Client: Which surface of the target, a PadR family transcriptional regulator from a Gemmatimonadota bacterium, does this 72-residue minibinder cover?

The target: MARTKRPEDLLPLTPQVYGVLLALGDETRHGYAIIQEFERRTGEQGTLLPGSLYNTLGRMLRAGLVEEVPAPPDETDHRRRYYHSTPFGKAVARAESARLARLLRLAEANDLLVDPA

The starting binder: QSSEEEEERFYASVDEILADGVDDPAAEEIYAAVRDNDAEGFARLLRELAPHLSEDRLRSLLRDFDRAIGRQ

Backbone model:
Amino acid sequence: MARTKRPEDLLPLTPQVYGVLLALGDETRHGYAIIQEFERRTGEQGTLLPGSLYNTLGRMLRAGLVEEVPAPPDETDHRRRYYHSTPFGKAVARAESARLARLLRLAEANDLLVDPA
Amino acid sequence: QSSEEEEERFYASVDEILADGVDDPAAEEIYAAVRDNDAEGFARLLRELAPHLSEDRLRSLLRDFDRAIGRQ
Repeated sequence: MARTKRPEDLLPLTPQVYGVLLALGDETRHGYAIIQEFERRTGEQGTLLPGSLYNTLGRMLRAGLVEEVPAPPDETDHRRRYYHSTPFGKAVARAESARLARLLRLAEANDLLVDPA
Repeated sequence: QSSEEEEERFYASVDEILADGVDDPAAEEIYAAVRDNDAEGFARLLRELAPHLSEDRLRSLLRDFDRAIGRQ
């Protein structure tokens, strides 16, 4: 039996999964760097605690959205583990962005969109 | 209720234990042991890196680990 996963089959993403994909982008980051980037970009404090991050990463690894990669050559602490999004993870992030964009267009059509960010 | 909720609660309890000053790379090793379902490594790392944890608390955490992560 062939297992076929399309990006839309994983939607909707939880805020944590989508946020991790956004924080990674095309970069390679260790776990705490993902938290720092997530908080920097969203401005939301306390929304991604370390336990939540590592639980989320575990699920994303199992789903093929991210993979663990070797540390970059400038990393001096061998305990750090590094991650990047896979091509499938990027496709899933794009699909979620498209889903959210459709919802925002509906909100605008219903006069429910206020000050844009 | 769900196994996902039990996992989430377990990770949150580890957050509270590690908030007392385990540095980022050491914490990363502990969370990786949980993610990899490595109860022996988890216990070993906690004994080394959080030595103020009582054996009773560690034993309770290992029971919680088995329940929430070990899926037994």

Consultant: Its first two helices cover the target's helical stretch from P50 to R62, the area around Y32, and a loop carrying R79, R80 and R81. All structures and outcomes here come from computation, with no experiment to confirm them.

Client: For the opening round, does A27V in the binder's second helix weaken the interaction?

Consultant: No, the predicted interaction tightens, so V27 stays. Alanine rests against target Y32, whereas valine just grazes target P50. Extra nonpolar bulk may suit that spot, but the contacts don't explain the gain.

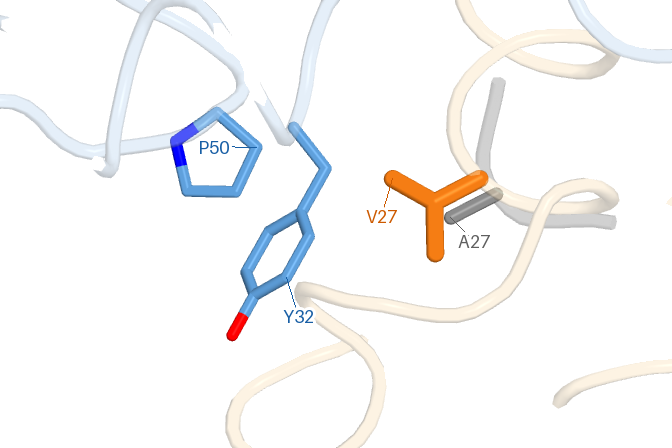
A27V near target Y32 and P50, with the old side chain gray, the new one orange and target residues blue. The close-ups each come from a single predicted structure, whose polar contacts are dashed; the text counts only contacts that most of the models share.

Client: What's the effect of D36E on binding?

Consultant: Positive, as modelled, and it is kept. Both acids form a salt bridge with target R81, but glutamate's longer reach may ease the pairing. Binder E28 also trades a hydrogen bond to that arginine's backbone for one to target Y54.

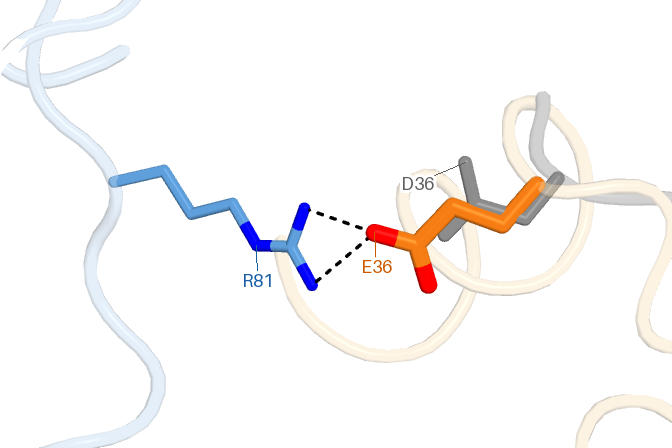
D36E beside target R81.

Client: Is Y31F an improvement or a regression over the best design so far?

Consultant: A predicted regression, so tyrosine remains. Either ring lies against target P50, G51 and Y54, and the lost hydroxyl has no evident partner, leaving the drop unexplained.

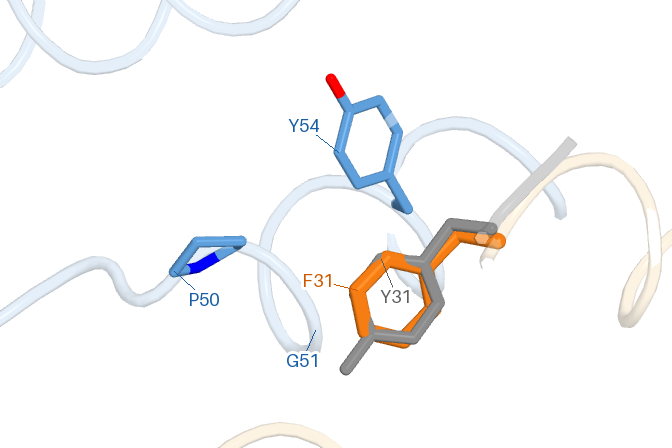
Y31F with target P50, G51 and Y54.

Client: Is the binder improved by E8D, in its first helix?

Consultant: It appears not; predicted binding hardly changes, and E8 stays. Aspartate keeps the salt bridge to target R59 and adds a hydrogen bond to N55, while binder E28 stops packing against target R80.

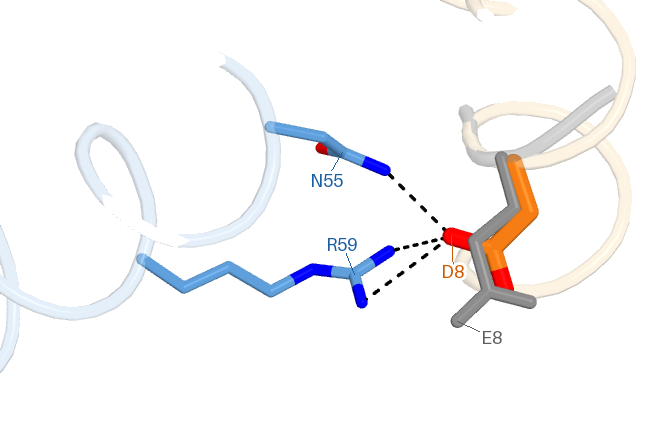
E8D with target N55 and R59.

Client: Are E7D and A26E together predicted to strengthen or weaken binding?

Consultant: To weaken it, so neither is kept. E7 bridges to target R59 and R62, which the shorter aspartate apparently cannot reach. E26 gains a salt bridge to target R79, but binder D23 loses its own. Neither substitution can be blamed separately.

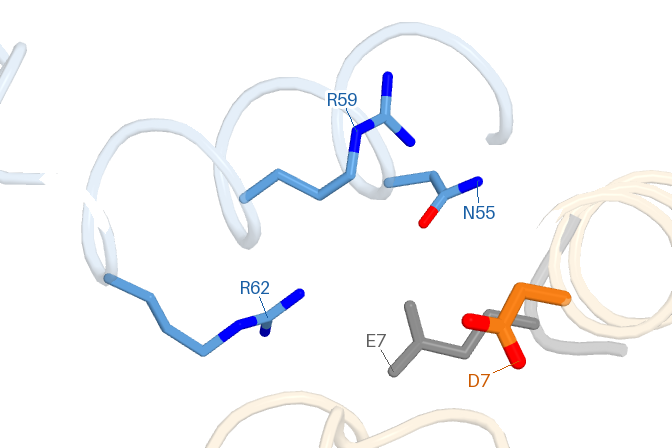
E7D with target N55, R59 and R62.

Client: If Y31F, A32H and R35L were made together, would binding suffer?

Consultant: No, it is predicted to improve, and all three carry forward. F31 keeps the tyrosine's contacts. H32 retains alanine's contact with target R81, adds packing on Y54 and hydrogen-bonds to Y83. L35 gives up arginine's links to target L61, E68 and Y83 to settle against Y54, removing a positive charge near R81. Relieved repulsion and fuller cover of Y54 may both help, but the credit belongs to the set.

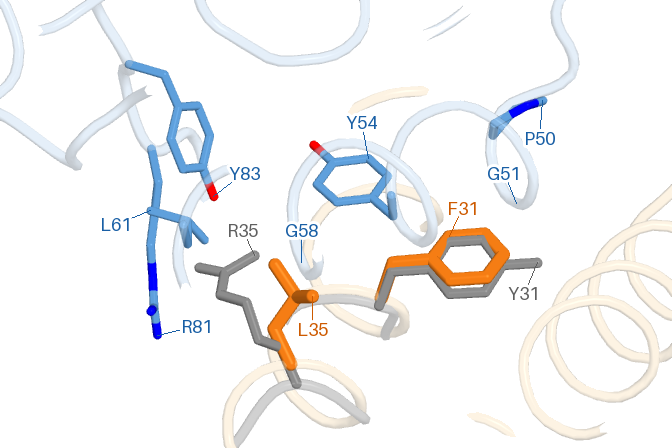
R35L and Y31F with target residues including Y54, L61, R81 and Y83.

Client: Do E8N and Y11E weaken the interaction?

Consultant: Yes, sharply in the prediction, and both are dropped. Position 8 goes from brushing target N55 to having no stable contact. E11 hydrogen-bonds to N55 but loses the tyrosine's packing against target Y54, a plausible cost, though this pair doesn't isolate it.

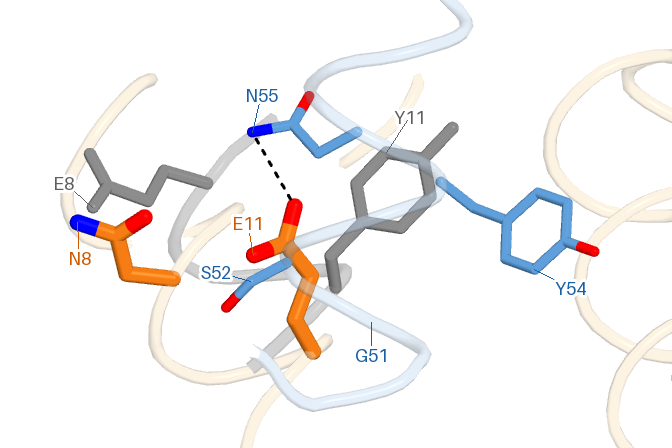
Y11E and E8N with target G51, S52, Y54 and N55.

Client: In a word or two, what do F31T and L35F do to binding?

Consultant: The predicted effect is strongly negative, so both are discarded. F31 and L35 both lean on target Y54, and a small polar threonine may be a poor stand-in for a ring. The variant cannot be placed reliably, so its contacts are unknown.

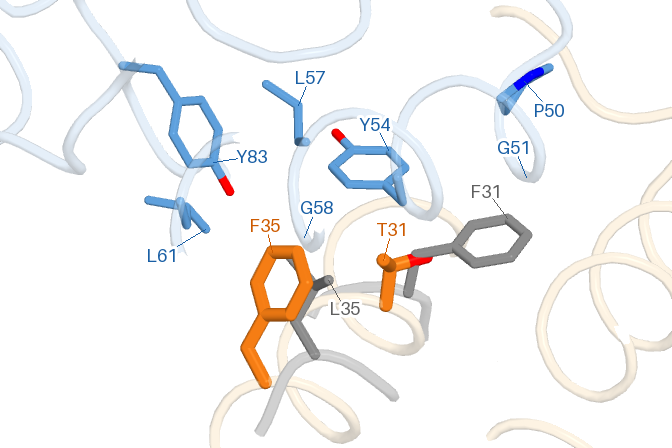
L35F and F31T with target residues including P50, Y54 and L61.

Client: Is going back with F31Y an improvement or a regression?

Consultant: Neither; it is predicted to perform on par, and F31 stays. Both rings cover target P50, G51 and Y54. Tyrosine's earlier advantage doesn't recur, so the hydroxyl's value seems to depend on its surroundings.

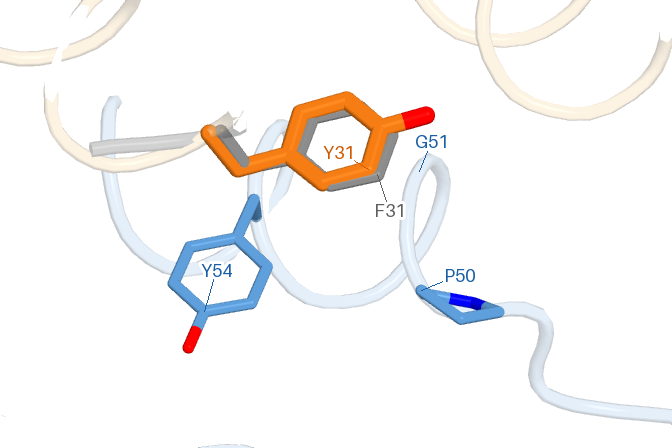
F31Y with target P50, G51 and Y54.

Client: Is the binder improved by E8Q?

Consultant: It appears not; modelled binding is level, so it isn't adopted. Both side chains only skim target N55, suggesting the charge does little in this design.

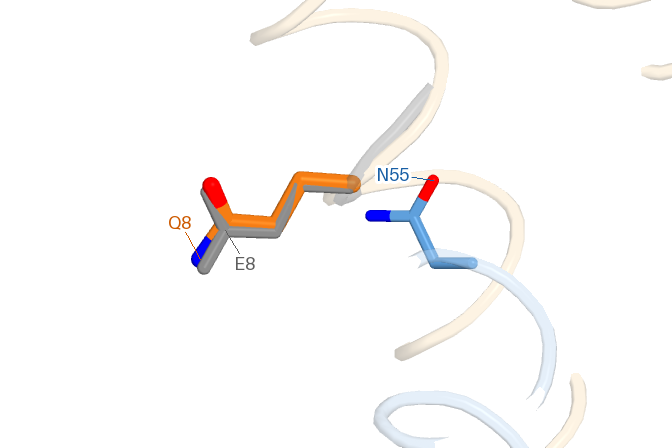
E8Q beside target N55.

Client: Is E36Y predicted to strengthen or weaken binding?

Consultant: Neither, and E36 remains. Tyrosine exchanges the salt bridge with target R81 for a hydrogen bond to E68. Binder H32 also turns from target Y54 and Y83 to E68, so gains and losses may cancel.

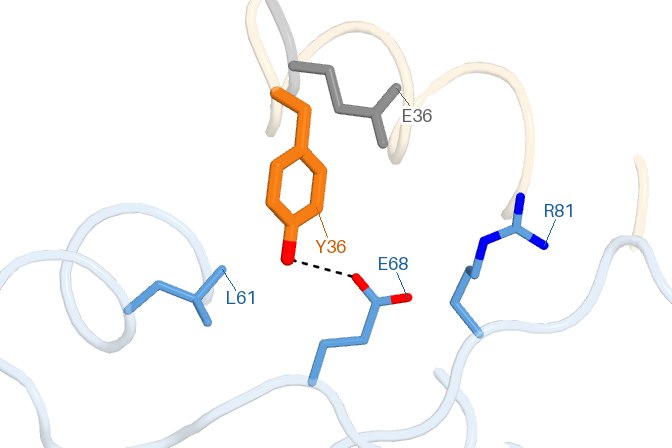
E36Y with target L61, E68 and R81.

Client: Would binding suffer with F31M and L35F?

Consultant: Yes, heavily, by the prediction, and neither is kept. F35 reaches beyond target Y54 to L57, G58, L61 and Y83, but M31 holds only Y54, losing P50 and G51. Binder V27 and E28 also stop packing on target Y32. Either substitution could be responsible, and wider contact at one position evidently guarantees nothing.

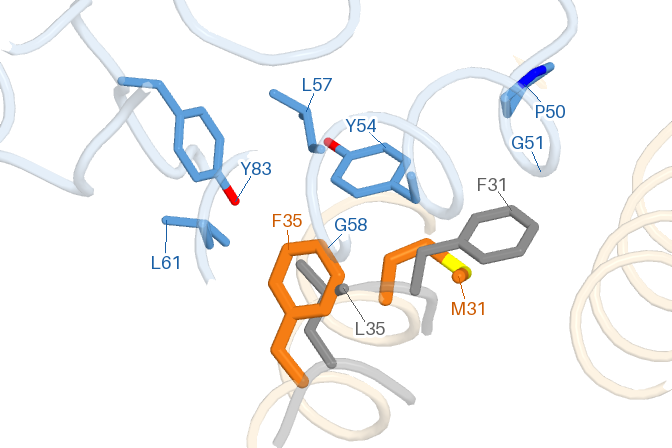
L35F and F31M with target residues including P50, G51, Y54 and L61.

Client: Do E8D and P25V weaken the interaction?

Consultant: No, it is computed to tighten, and both join the best design so far. D8 goes beyond glutamate's light touch on target N55, hydrogen-bonding to it and bridging to R59. V25 meets target D77, R79 and R80 as proline does, while binder E29 gains a salt bridge to R79. E8D alone was neutral in an earlier design, which hints at a role for valine without isolating it.

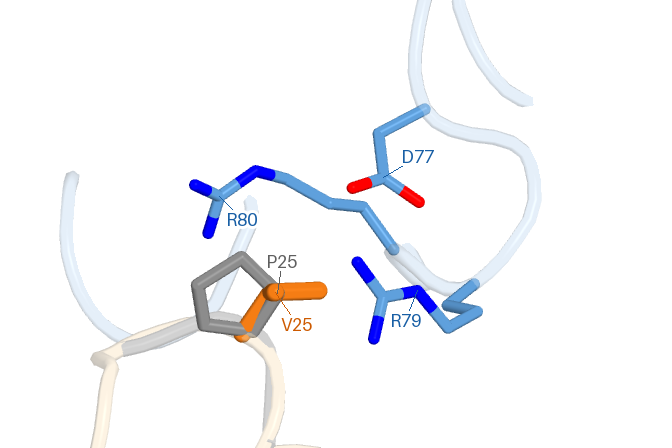
P25V with target D77, R79 and R80.

Client: What's the effect of D15V with E36T, briefly?

Consultant: Very negative, as predicted, so both are set aside. D15 touches target L49 and P50 and hydrogen-bonds to the G51 backbone, a bond valine's side chain cannot make. T36 loses the salt bridge to target R81. Since E36Y gave up that bridge harmlessly, I suspect position 15, although threonine also lacks tyrosine's replacement bond.

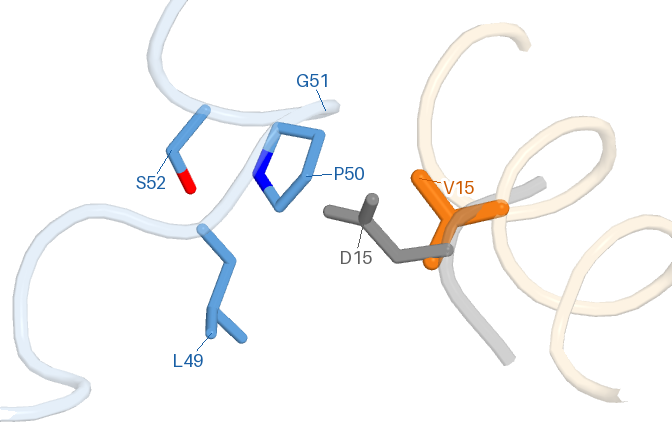
D15V with target L49, P50, G51 and S52.

Client: Is E7P an improvement or a regression?

Consultant: A regression in the model, so E7 stays. Its salt bridges to target R59 and R62 vanish, and binder E4 and D8 lose R59 too. Proline has no charge and may also disturb the helix.

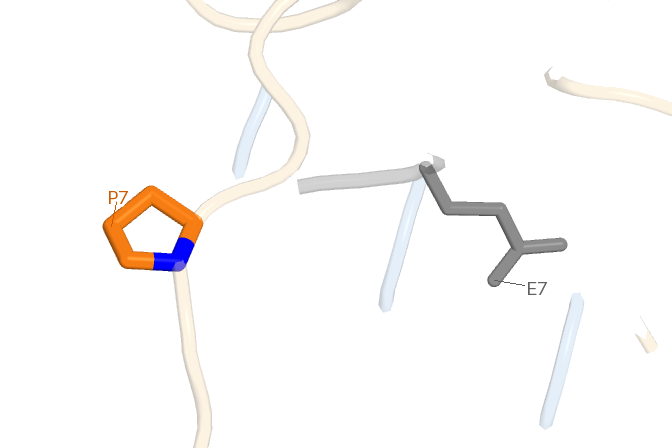
E7P, with the old binder laid onto the new pose and no target residue close enough to draw.

Client: Is the binder improved by Y11N?

Consultant: It appears not; predicted binding worsens greatly, and Y11 remains. Asparagine still touches target G51 and hydrogen-bonds to N55, but loses Y54, while binder E4 and E7 shed arginine contacts. As with Y11E, a polar bond seems unable to replace the ring's broad packing.

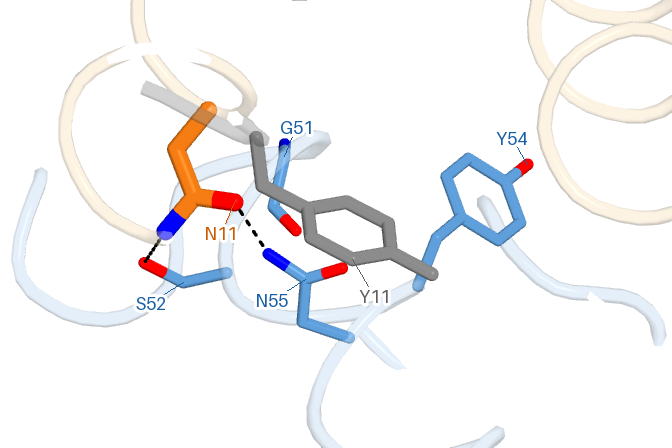
Y11N with target G51, S52, Y54 and N55.

Client: Are D8Y, D15Y and E28R predicted to strengthen or weaken binding?

Consultant: To weaken it greatly, so none is kept. No trustworthy pose emerges, and the cause can't be assigned. Three interface acids disappear, including E28, which hydrogen-bonds to target H30 and the backbone of G31 and Y32, and bridges to R80. An arginine there might repel R80 instead.

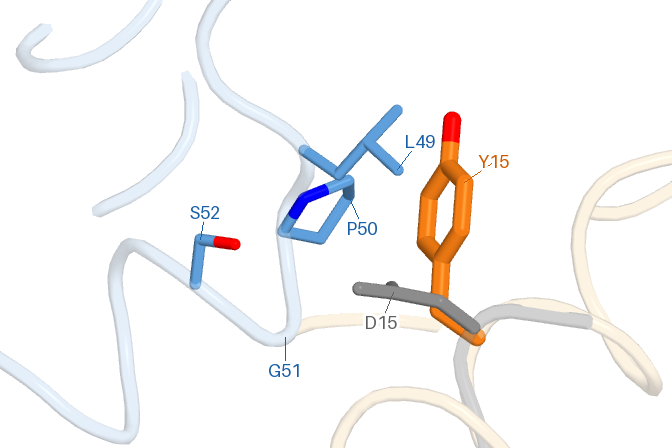
D15Y with target L49, P50, G51 and S52, the variant laid onto the earlier design's pose.

Client: Which design is best overall?

Consultant: The one carrying E8D, P25V, A27V, Y31F, A32H, R35L and D36E. It has a confidently modelled interface and is predicted to bind far better than the start.

Its sequence: QSSEEEEDRFYASVDEILADGVDDVAVEEIFHAVLENDAEGFARLLRELAPHLSEDRLRSLLRDFDRAIGRQ

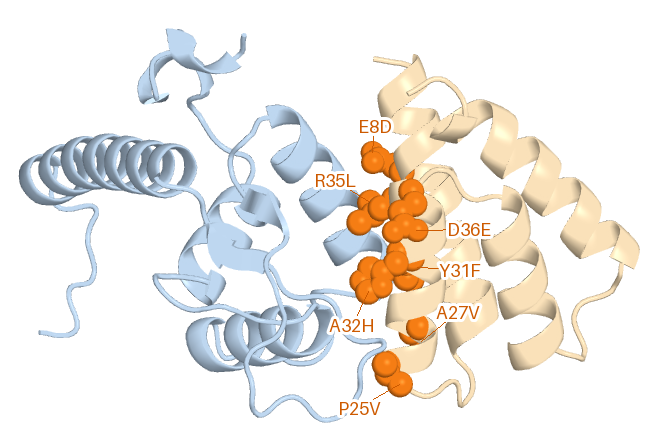
The final complex, target pale blue and binder pale orange, with side chains that differ from the start as orange spheres.

Client: So what does this target want from a binder?

Consultant: The predictions favor aromatic rings at binder positions 11 and 31, covering target G51 and Y54, with H32 and L35 alongside and valines at 25 and 27. Around that core they favor acids: E7 for target R59 and R62, D15 for the G51 backbone, and E28 for R80 and the backbone near Y32. Positions 8 and 36 tolerate some variety, though the best design has acids at both. They argue against small polar residues at 11, proline at 7 and, less certainly because those substitutions came in groups, shortening E7, replacing D15 or E28, or giving up the ring at 31 while enlarging 35.